Scientist: Which surface does this nanobody cover? The target is small ubiquitin-related modifier 2-A-like isoform X1 from Myzus persicae.

Target sequence: MDVRVAPEPGSPITLTVMGPGEYCTQFRMKNTCQFKKLMIAYSNVTRLILESLRFQFEGDIINETDTPYSKNLSDGDMIKVFQPMD

Starting nanobody: EVQLLESGGGLVQPGGSLRLSCAASGRTSSLIAMGWFRQAPGKGREFVATINIIGGHTYYGDSVKGRFTISRDNSKNTAYLQMNSLRAEDTAVYYCAATTLTSIRVGDPRSYNYWGQGTQVTVSS

Here is the predicted structure of the unmutated complex.
Amino acid sequence: MDVRVAPEPGSPITLTVMGPGEYCTQFRMKNTCQFKKLMIAYSNVTRLILESLRFQFEGDIINETDTPYSKNLSDGDMIKVFQPMD
Amino acid sequence: EVQLLESGGGLVQPGGSLRLSCAASGRTSSLIAMGWFRQAPGKGREFVATINIIGGHTYYGDSVKGRFTISRDNSKNTAYLQMNSLRAEDTAVYYCAATTLTSIRVGDPRSYNYWGQGTQVTVSS
């Protein structure tokens, strides 16, 4: 059985965000929603400064204007968060 | 409410293997993660392993990395802990834990709001 079906635009997606301090946070959003919303929500939950955070999927930087749809993310995928030094 | 029932504990020789099971029942659709903690006499609860229900991502305590494997079967209600290369220091009561919280510190027992009764694992020659 081939289950490689791309989700329709606007479909809900649940993503796991793993950041410093062993925080694991799940976010549910539409797959056409920009990551800016997720990034702001993560900053608020963790109290970390948004501009100090880098978000990555499979080693690639996620930009705030990207969407789960444009980056081909699937339900349950993990976004890693780093705090680079100045 | 969620109920967690552990099984599979027992006595095993050093270097041996044991598999723990944790069956979840009740309102399990709200679970976000399931995992294991352990407590040896006179010590606090130590993080062993956790698996996310969505995505299947796994996390391990430093003392068990490479030796223990957490998994979940297709039924979605049972988590397993495969324990290999067991050592005397693995002797403890092992507690299944689960959470409905969407933001947790994986290794912090306060992040888990459902707990089993515990199963004893003893590693002794």

Colleague: It covers several strands and adjoining loops. The binder's CDR3 pairs backbone to backbone with the target's Glu22, Cys24 and Gln26, while CDR2 lies over Thr14, Thr16, Met18, Gly76 and Met78. Numbering is sequential along each chain, not an antibody scheme. All structures and changes in binding here are computed, not measured. Each trial mutates the binder and is compared with the baseline, the best design so far.

Scientist: The first trial is I32V/V106S. Ile32 rests against the target's Gln26, and Val106 makes a backbone hydrogen bond with its Glu22.

Colleague: The pair is predicted to weaken binding. No reliable pose emerges, though both side chains lose nonpolar bulk, which may matter.

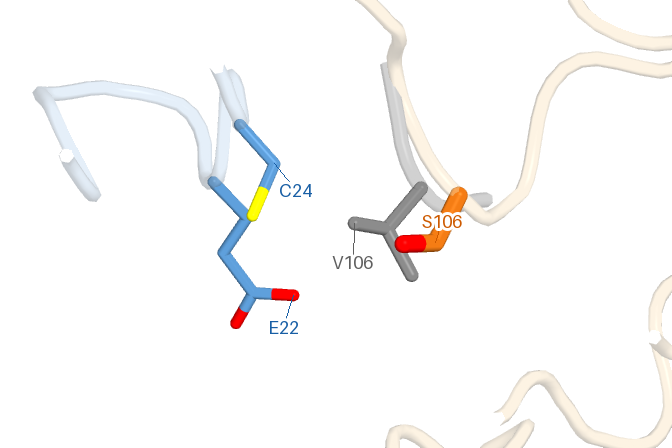
V106S beside Glu22 and Cys24, with the old side chain gray, the new one orange and target residues blue. Here and below, any dashes link polar atoms that lie close in one sampled model; a bond that most other predictions lack is treated as absent in the text.

Scientist: What about I32R/G55H? Ile32 meets the target's Gln26, and Gly55 grazes its Gly76.

Colleague: This is predicted to weaken binding greatly, leaving the placement uncertain. Either larger side chain might crowd the interface.

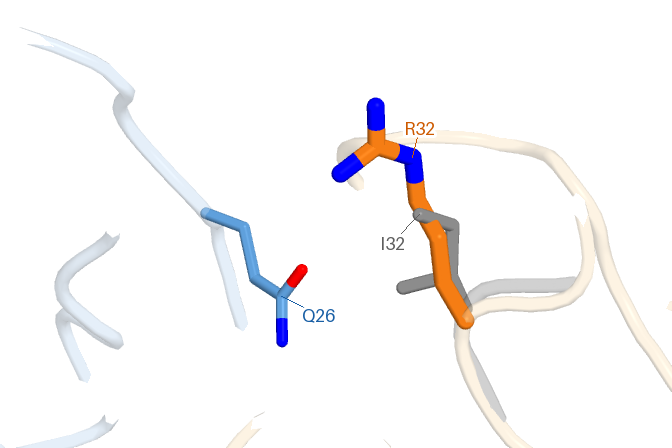
I32R near the target's Gln26, laid onto the baseline's pose.

Scientist: G55I/G107S replaces two glycines that only brush the target, at Gly76 and Glu22 respectively.

Colleague: Predicted binding weakens sharply, without a dependable pose. Glycine allows backbone shapes that other residues resist, and either loop may need that.

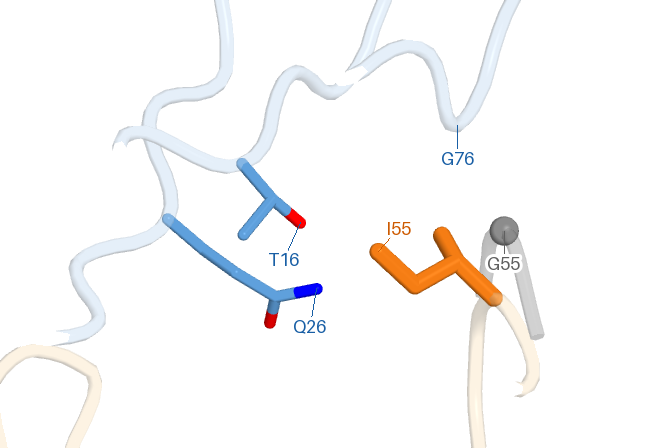
G55I with the target's Thr16, Gln26 and Gly76.

Scientist: And G55I/V106A, at the light touch on the target's Gly76 and the backbone bond to its Glu22?

Colleague: That is also predicted to weaken binding severely, with no clear pose. Alanine can still make backbone bonds, so I suspect lost bulk or the lost glycine.

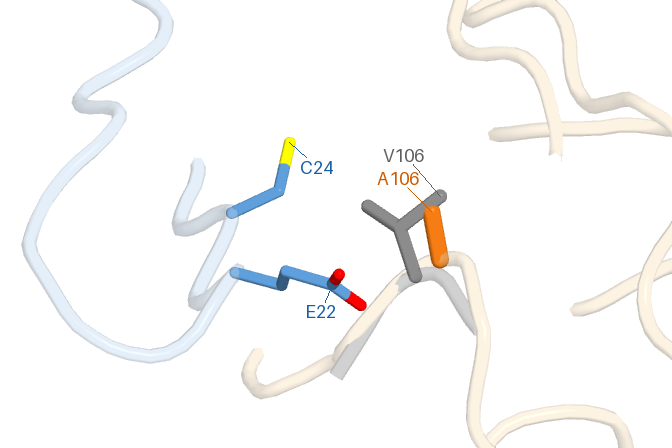
V106A near the target's Glu22 and Cys24, laid onto the baseline's pose.

Scientist: Take H57R/S103G. His57 lies against the target's Thr16 and Met78 and hydrogen-bonds to its Gly76 backbone. Ser103 touches and bonds to its Thr25.

Colleague: Binding is expected to weaken greatly. The pose is unresolved, but both mutations replace hydrogen-bonding side chains, so either could be responsible.

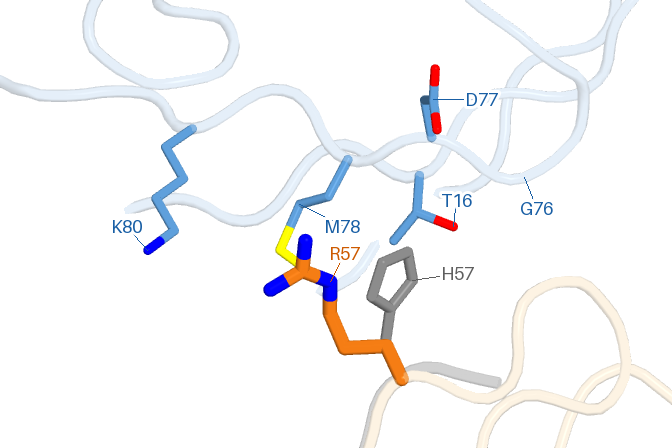
H57R near the target's Thr16, Gly76 and Met78, laid onto the baseline's pose.

Scientist: G55F/H57E changes both binder residues that reach the target's Gly76.

Colleague: The prediction is much weaker binding and no trustworthy pose. Glutamate cannot ordinarily donate a hydrogen bond, and its charge may suit the target's nearby Asp75 and Asp77 poorly.

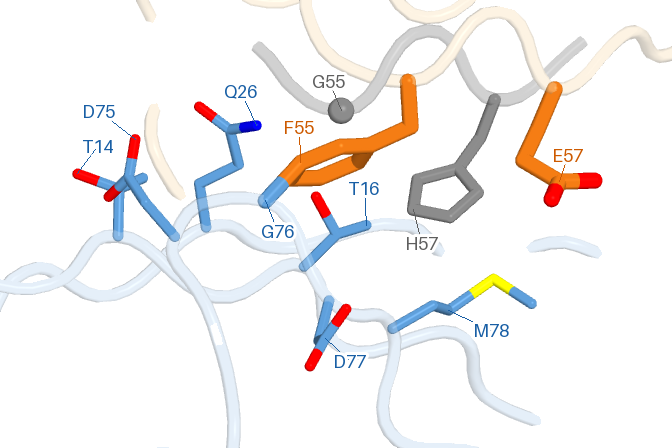
G55F/H57E with the target's Asp75, Gly76, Asp77 and Met78.

Scientist: How about S103A/I104Q? Ser103 bonds to the target's Thr25, and Ile104 pairs with its Cys24 backbone.

Colleague: Together they are predicted to weaken binding. With no reliable pose, I can only suggest the missing hydroxyl or the lost hydrophobic side chain.

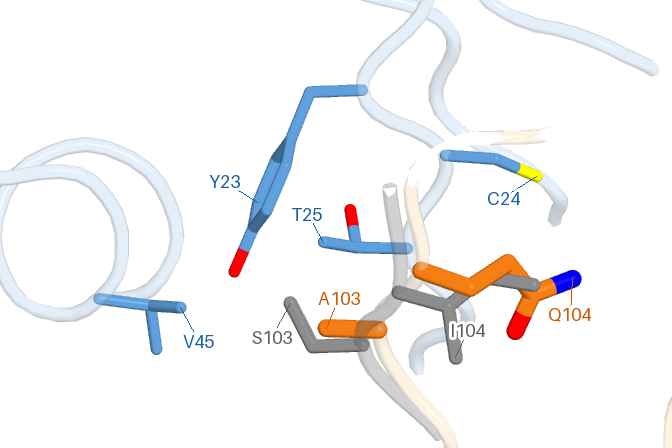
S103A/I104Q with the target's Tyr23, Cys24 and Thr25.

Scientist: In N52L/S103Q, Asn52 starts out skimming the target's Thr16, Cys24 and Gln26, with Ser103 bonded to its Thr25.

Colleague: Predicted binding is essentially unchanged, so the baseline stays. Leu52 meets the target's Cys24, while Gln103 bonds to Tyr23 and touches Thr25 and Val45. Elsewhere the binder gains packing on Asp75 and Cys24 but loses some on Thr16 and Met78, perhaps an even trade.

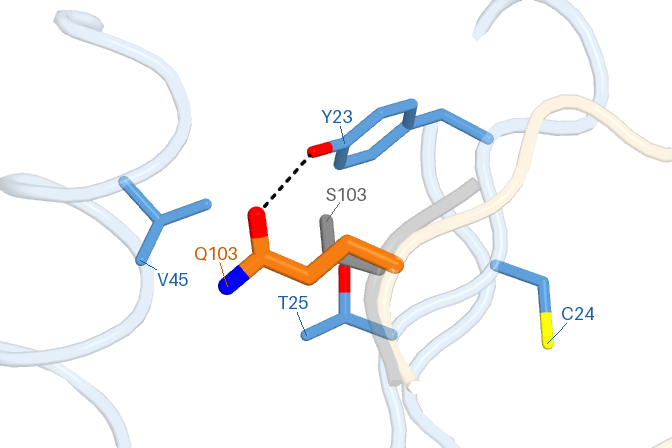
S103Q with the target's Tyr23, Thr25 and Val45.

Scientist: What of I54P/V106K? Ile54 sits on the target's Thr14, and Val106 pairs with its Glu22.

Colleague: They are predicted to weaken binding heavily, with no settled pose. Proline may distort CDR2, and lysine's possible attraction to Glu22 brings no rescue.

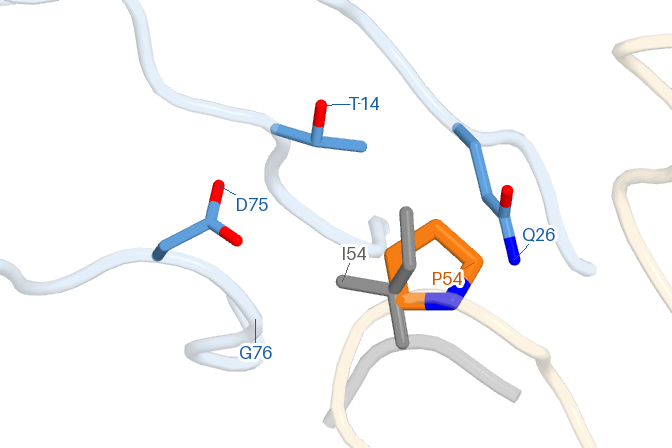
I54P with the target's Thr14, Asp75 and Gly76.

Scientist: I54Q/Y59F alters that same Thr14 contact, plus Tyr59, which rests on the target's Met18 and Met78.

Colleague: Binding is predicted to hold about steady, and neither mutation is kept. Gln54 retains the target's Thr14 and bonds to Asp75, while Phe59 retains both methionines and adds Cys24. The tyrosine hydroxyl looks dispensable.

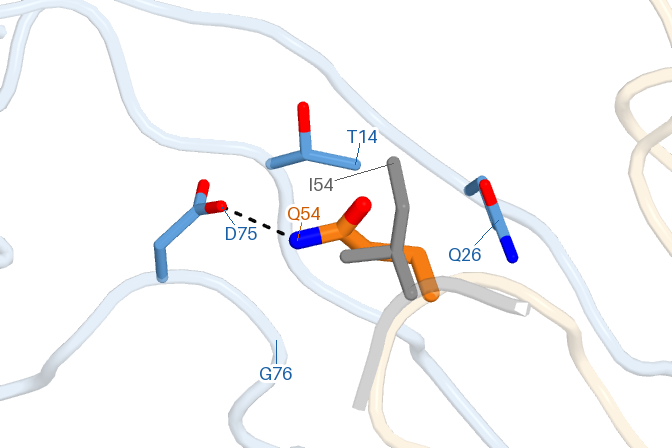
I54Q with the target's Thr14 and Asp75.

Scientist: And H57P/G107S? His57 bonds to the target's Gly76, and Gly107 just reaches its Glu22.

Colleague: Modelled binding weakens drastically, and the pose is uncertain. Proline cannot supply histidine's hydrogen bond, although serine may contribute to the loss.

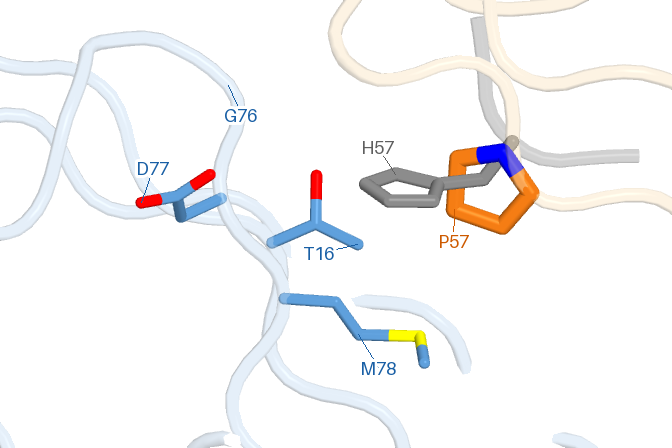
H57P with the target's Thr16, Gly76 and Met78.

Scientist: H57R/V106A combines earlier mutations, at the bonds to the target's Gly76 and Glu22.

Colleague: It is predicted to weaken binding greatly, again without a reliable pose. Arginine can donate hydrogen bonds, so histidine's shape may matter, but neither mutation is tested alone.

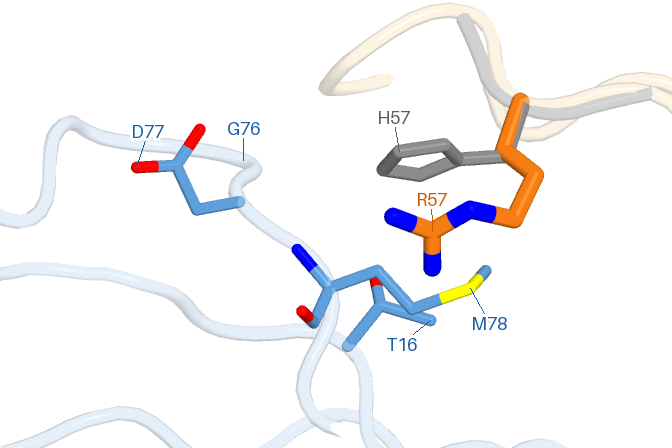
H57R near the target's Thr16, Gly76 and Met78, laid onto the baseline's pose.

Scientist: Consider N52F/I54L. Asn52 hardly reaches the target's Thr16, Cys24 and Gln26, and Ile54 touches its Thr14.

Colleague: This pair is predicted to strengthen binding and becomes the baseline. Phe52 packs against the target's Cys24, and Leu54 spans Thr14, Asp75 and Gly76. The binder's Ser103 gains Tyr23, while its His57 leaves Thr16. Fuller nonpolar coverage probably helps, though the credit is shared.

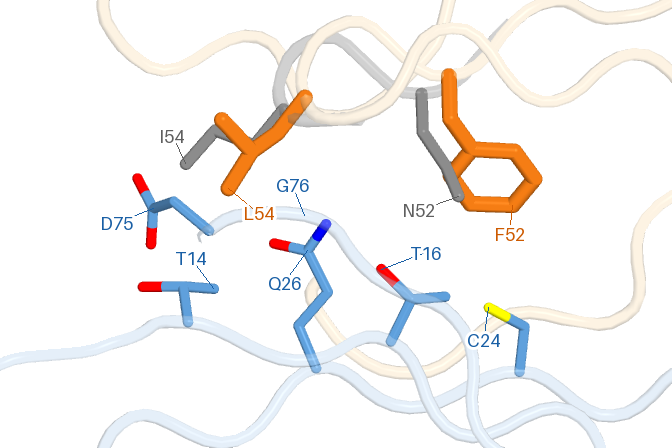
N52F/I54L with the target's Thr14, Cys24, Asp75 and Gly76.

Scientist: From there, F52M/G55F changes the ring on the target's Cys24 and the glycine beside its Gly76.

Colleague: Much weaker binding is predicted, with no clear pose. Every Gly55 replacement so far accompanies a large loss, so methionine may not be the cause.

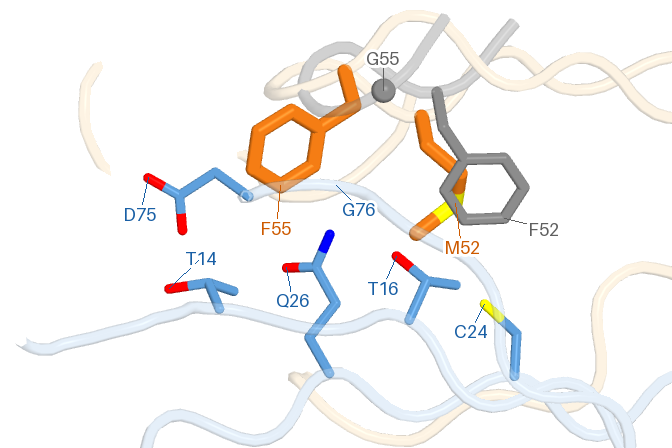
F52M/G55F with the target's Thr16, Cys24 and Gly76.

Scientist: What about I104F/V106F, where the old residues pair with the target's Cys24 and Glu22 backbone?

Colleague: They are predicted to strengthen binding, and both join the baseline. The backbone bonds persist, while Phe104 packs on the target's Cys24 and Phe106 on Met18 and Glu22. The binder's Phe52 also reaches Thr16. The rings seem to add packing beside the paired strands.

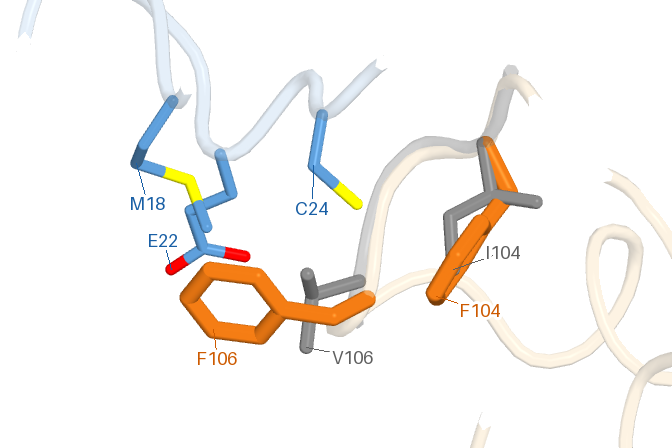
I104F/V106F with the target's Met18, Glu22 and Cys24.

Scientist: Then L54I/S103T. Leu54 covers the target's Thr14, Asp75 and Gly76, while Ser103 touches its Tyr23 and Thr25, bonding to the latter.

Colleague: That is predicted to weaken binding. Ile54 loses the target's Gly76. Thr103 keeps the bond but trades packing on Thr25 for Val45, and the binder's Arg105 gains Glu22. Branching next to the backbone may fit less well at either position.

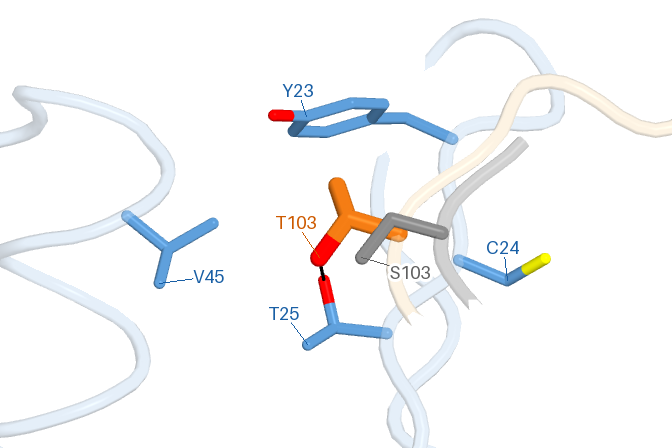
S103T with the target's Tyr23, Thr25 and Val45.

Scientist: And S29F/A33I, in CDR1? Neither original residue consistently touches the target.

Colleague: The pair is predicted to strengthen binding and enters the baseline. Neither new residue makes steady contact either. The binder's Ser103 gains a bond to the target's Tyr23, but Phe52 loses Met18 and Cys24, and Phe106 loses its backbone bond to Glu22. These contacts don't explain the gain.

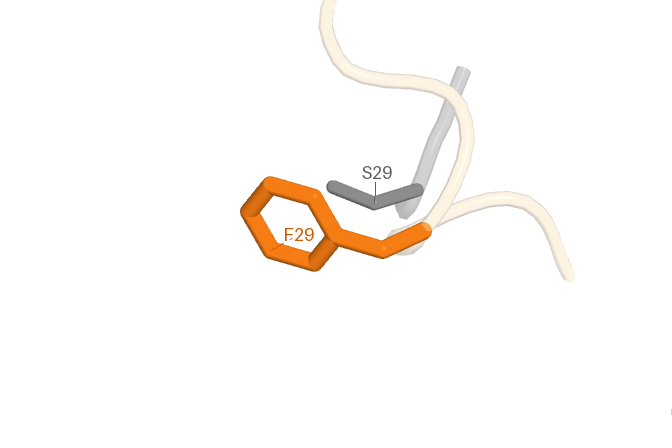
S29F, with no target residue close enough to draw.

Scientist: How does G55L/F106L fare? Gly55 grazes the target's Gly76, and Phe106 now lies on its Glu22 and Cys24.

Colleague: It is predicted to weaken binding greatly. Leu106 keeps those contacts, adds Met18 and restores the backbone bond. Leu55 presses on the target's Gly76, but the binder's His57 loses its bond there, and Leu54 leaves Thr14 and Gly76. That suggests a side chain at 55 displaces its neighbours.

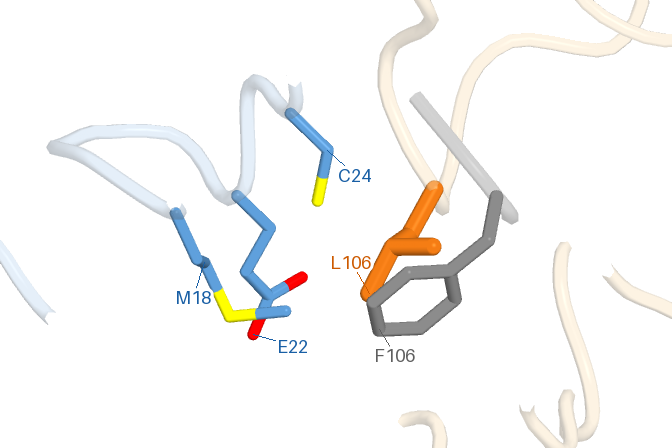
F106L with the target's Met18, Glu22 and Cys24.

Scientist: Which design is best overall?

Colleague: The one carrying S29F/A33I/N52F/I54L/I104F/V106F. It has a confidently modelled interface and is predicted to bind far more strongly than the start.

Final nanobody: EVQLLESGGGLVQPGGSLRLSCAASGRTFSLIIMGWFRQAPGKGREFVATIFILGGHTYYGDSVKGRFTISRDNSKNTAYLQMNSLRAEDTAVYYCAATTLTSFRFGDPRSYNYWGQGTQVTVSS

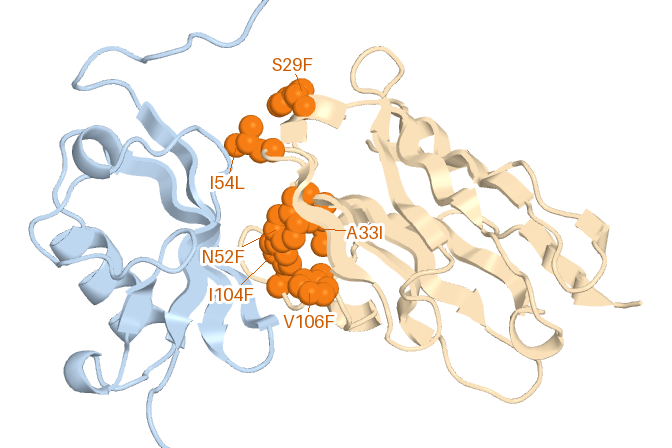
The final complex, with the target pale blue, the binder pale orange and side chains that differ from the start as orange spheres.

Scientist: So what does this target want from a binder?

Colleague: The predictions favor a CDR3 that pairs along the target's strand, with Thr102 bonded to Gln26, Phe104 to Cys24 and Arg105 to the Gly21 backbone. They favor aromatic rings at binder positions 104 and 106, and a small polar Ser103 reaching the target's Tyr23 and Thr25.

In CDR2, they favor Phe52 over the target's Thr16 and Met78, Leu54 across Thr14, Asp75 and Gly76, His57 bonded to Gly76, and an aromatic residue at 59 over the methionines. In CDR1, Ile32 stays against the target's Gln26, while Phe29 with Ile33 seems to help indirectly.

They argue against replacing the binder's Gly55, His57 or Gly107, putting proline in CDR2, or making position 106 small or charged. Since the mutations all come in pairs, these preferences for single positions remain inferences.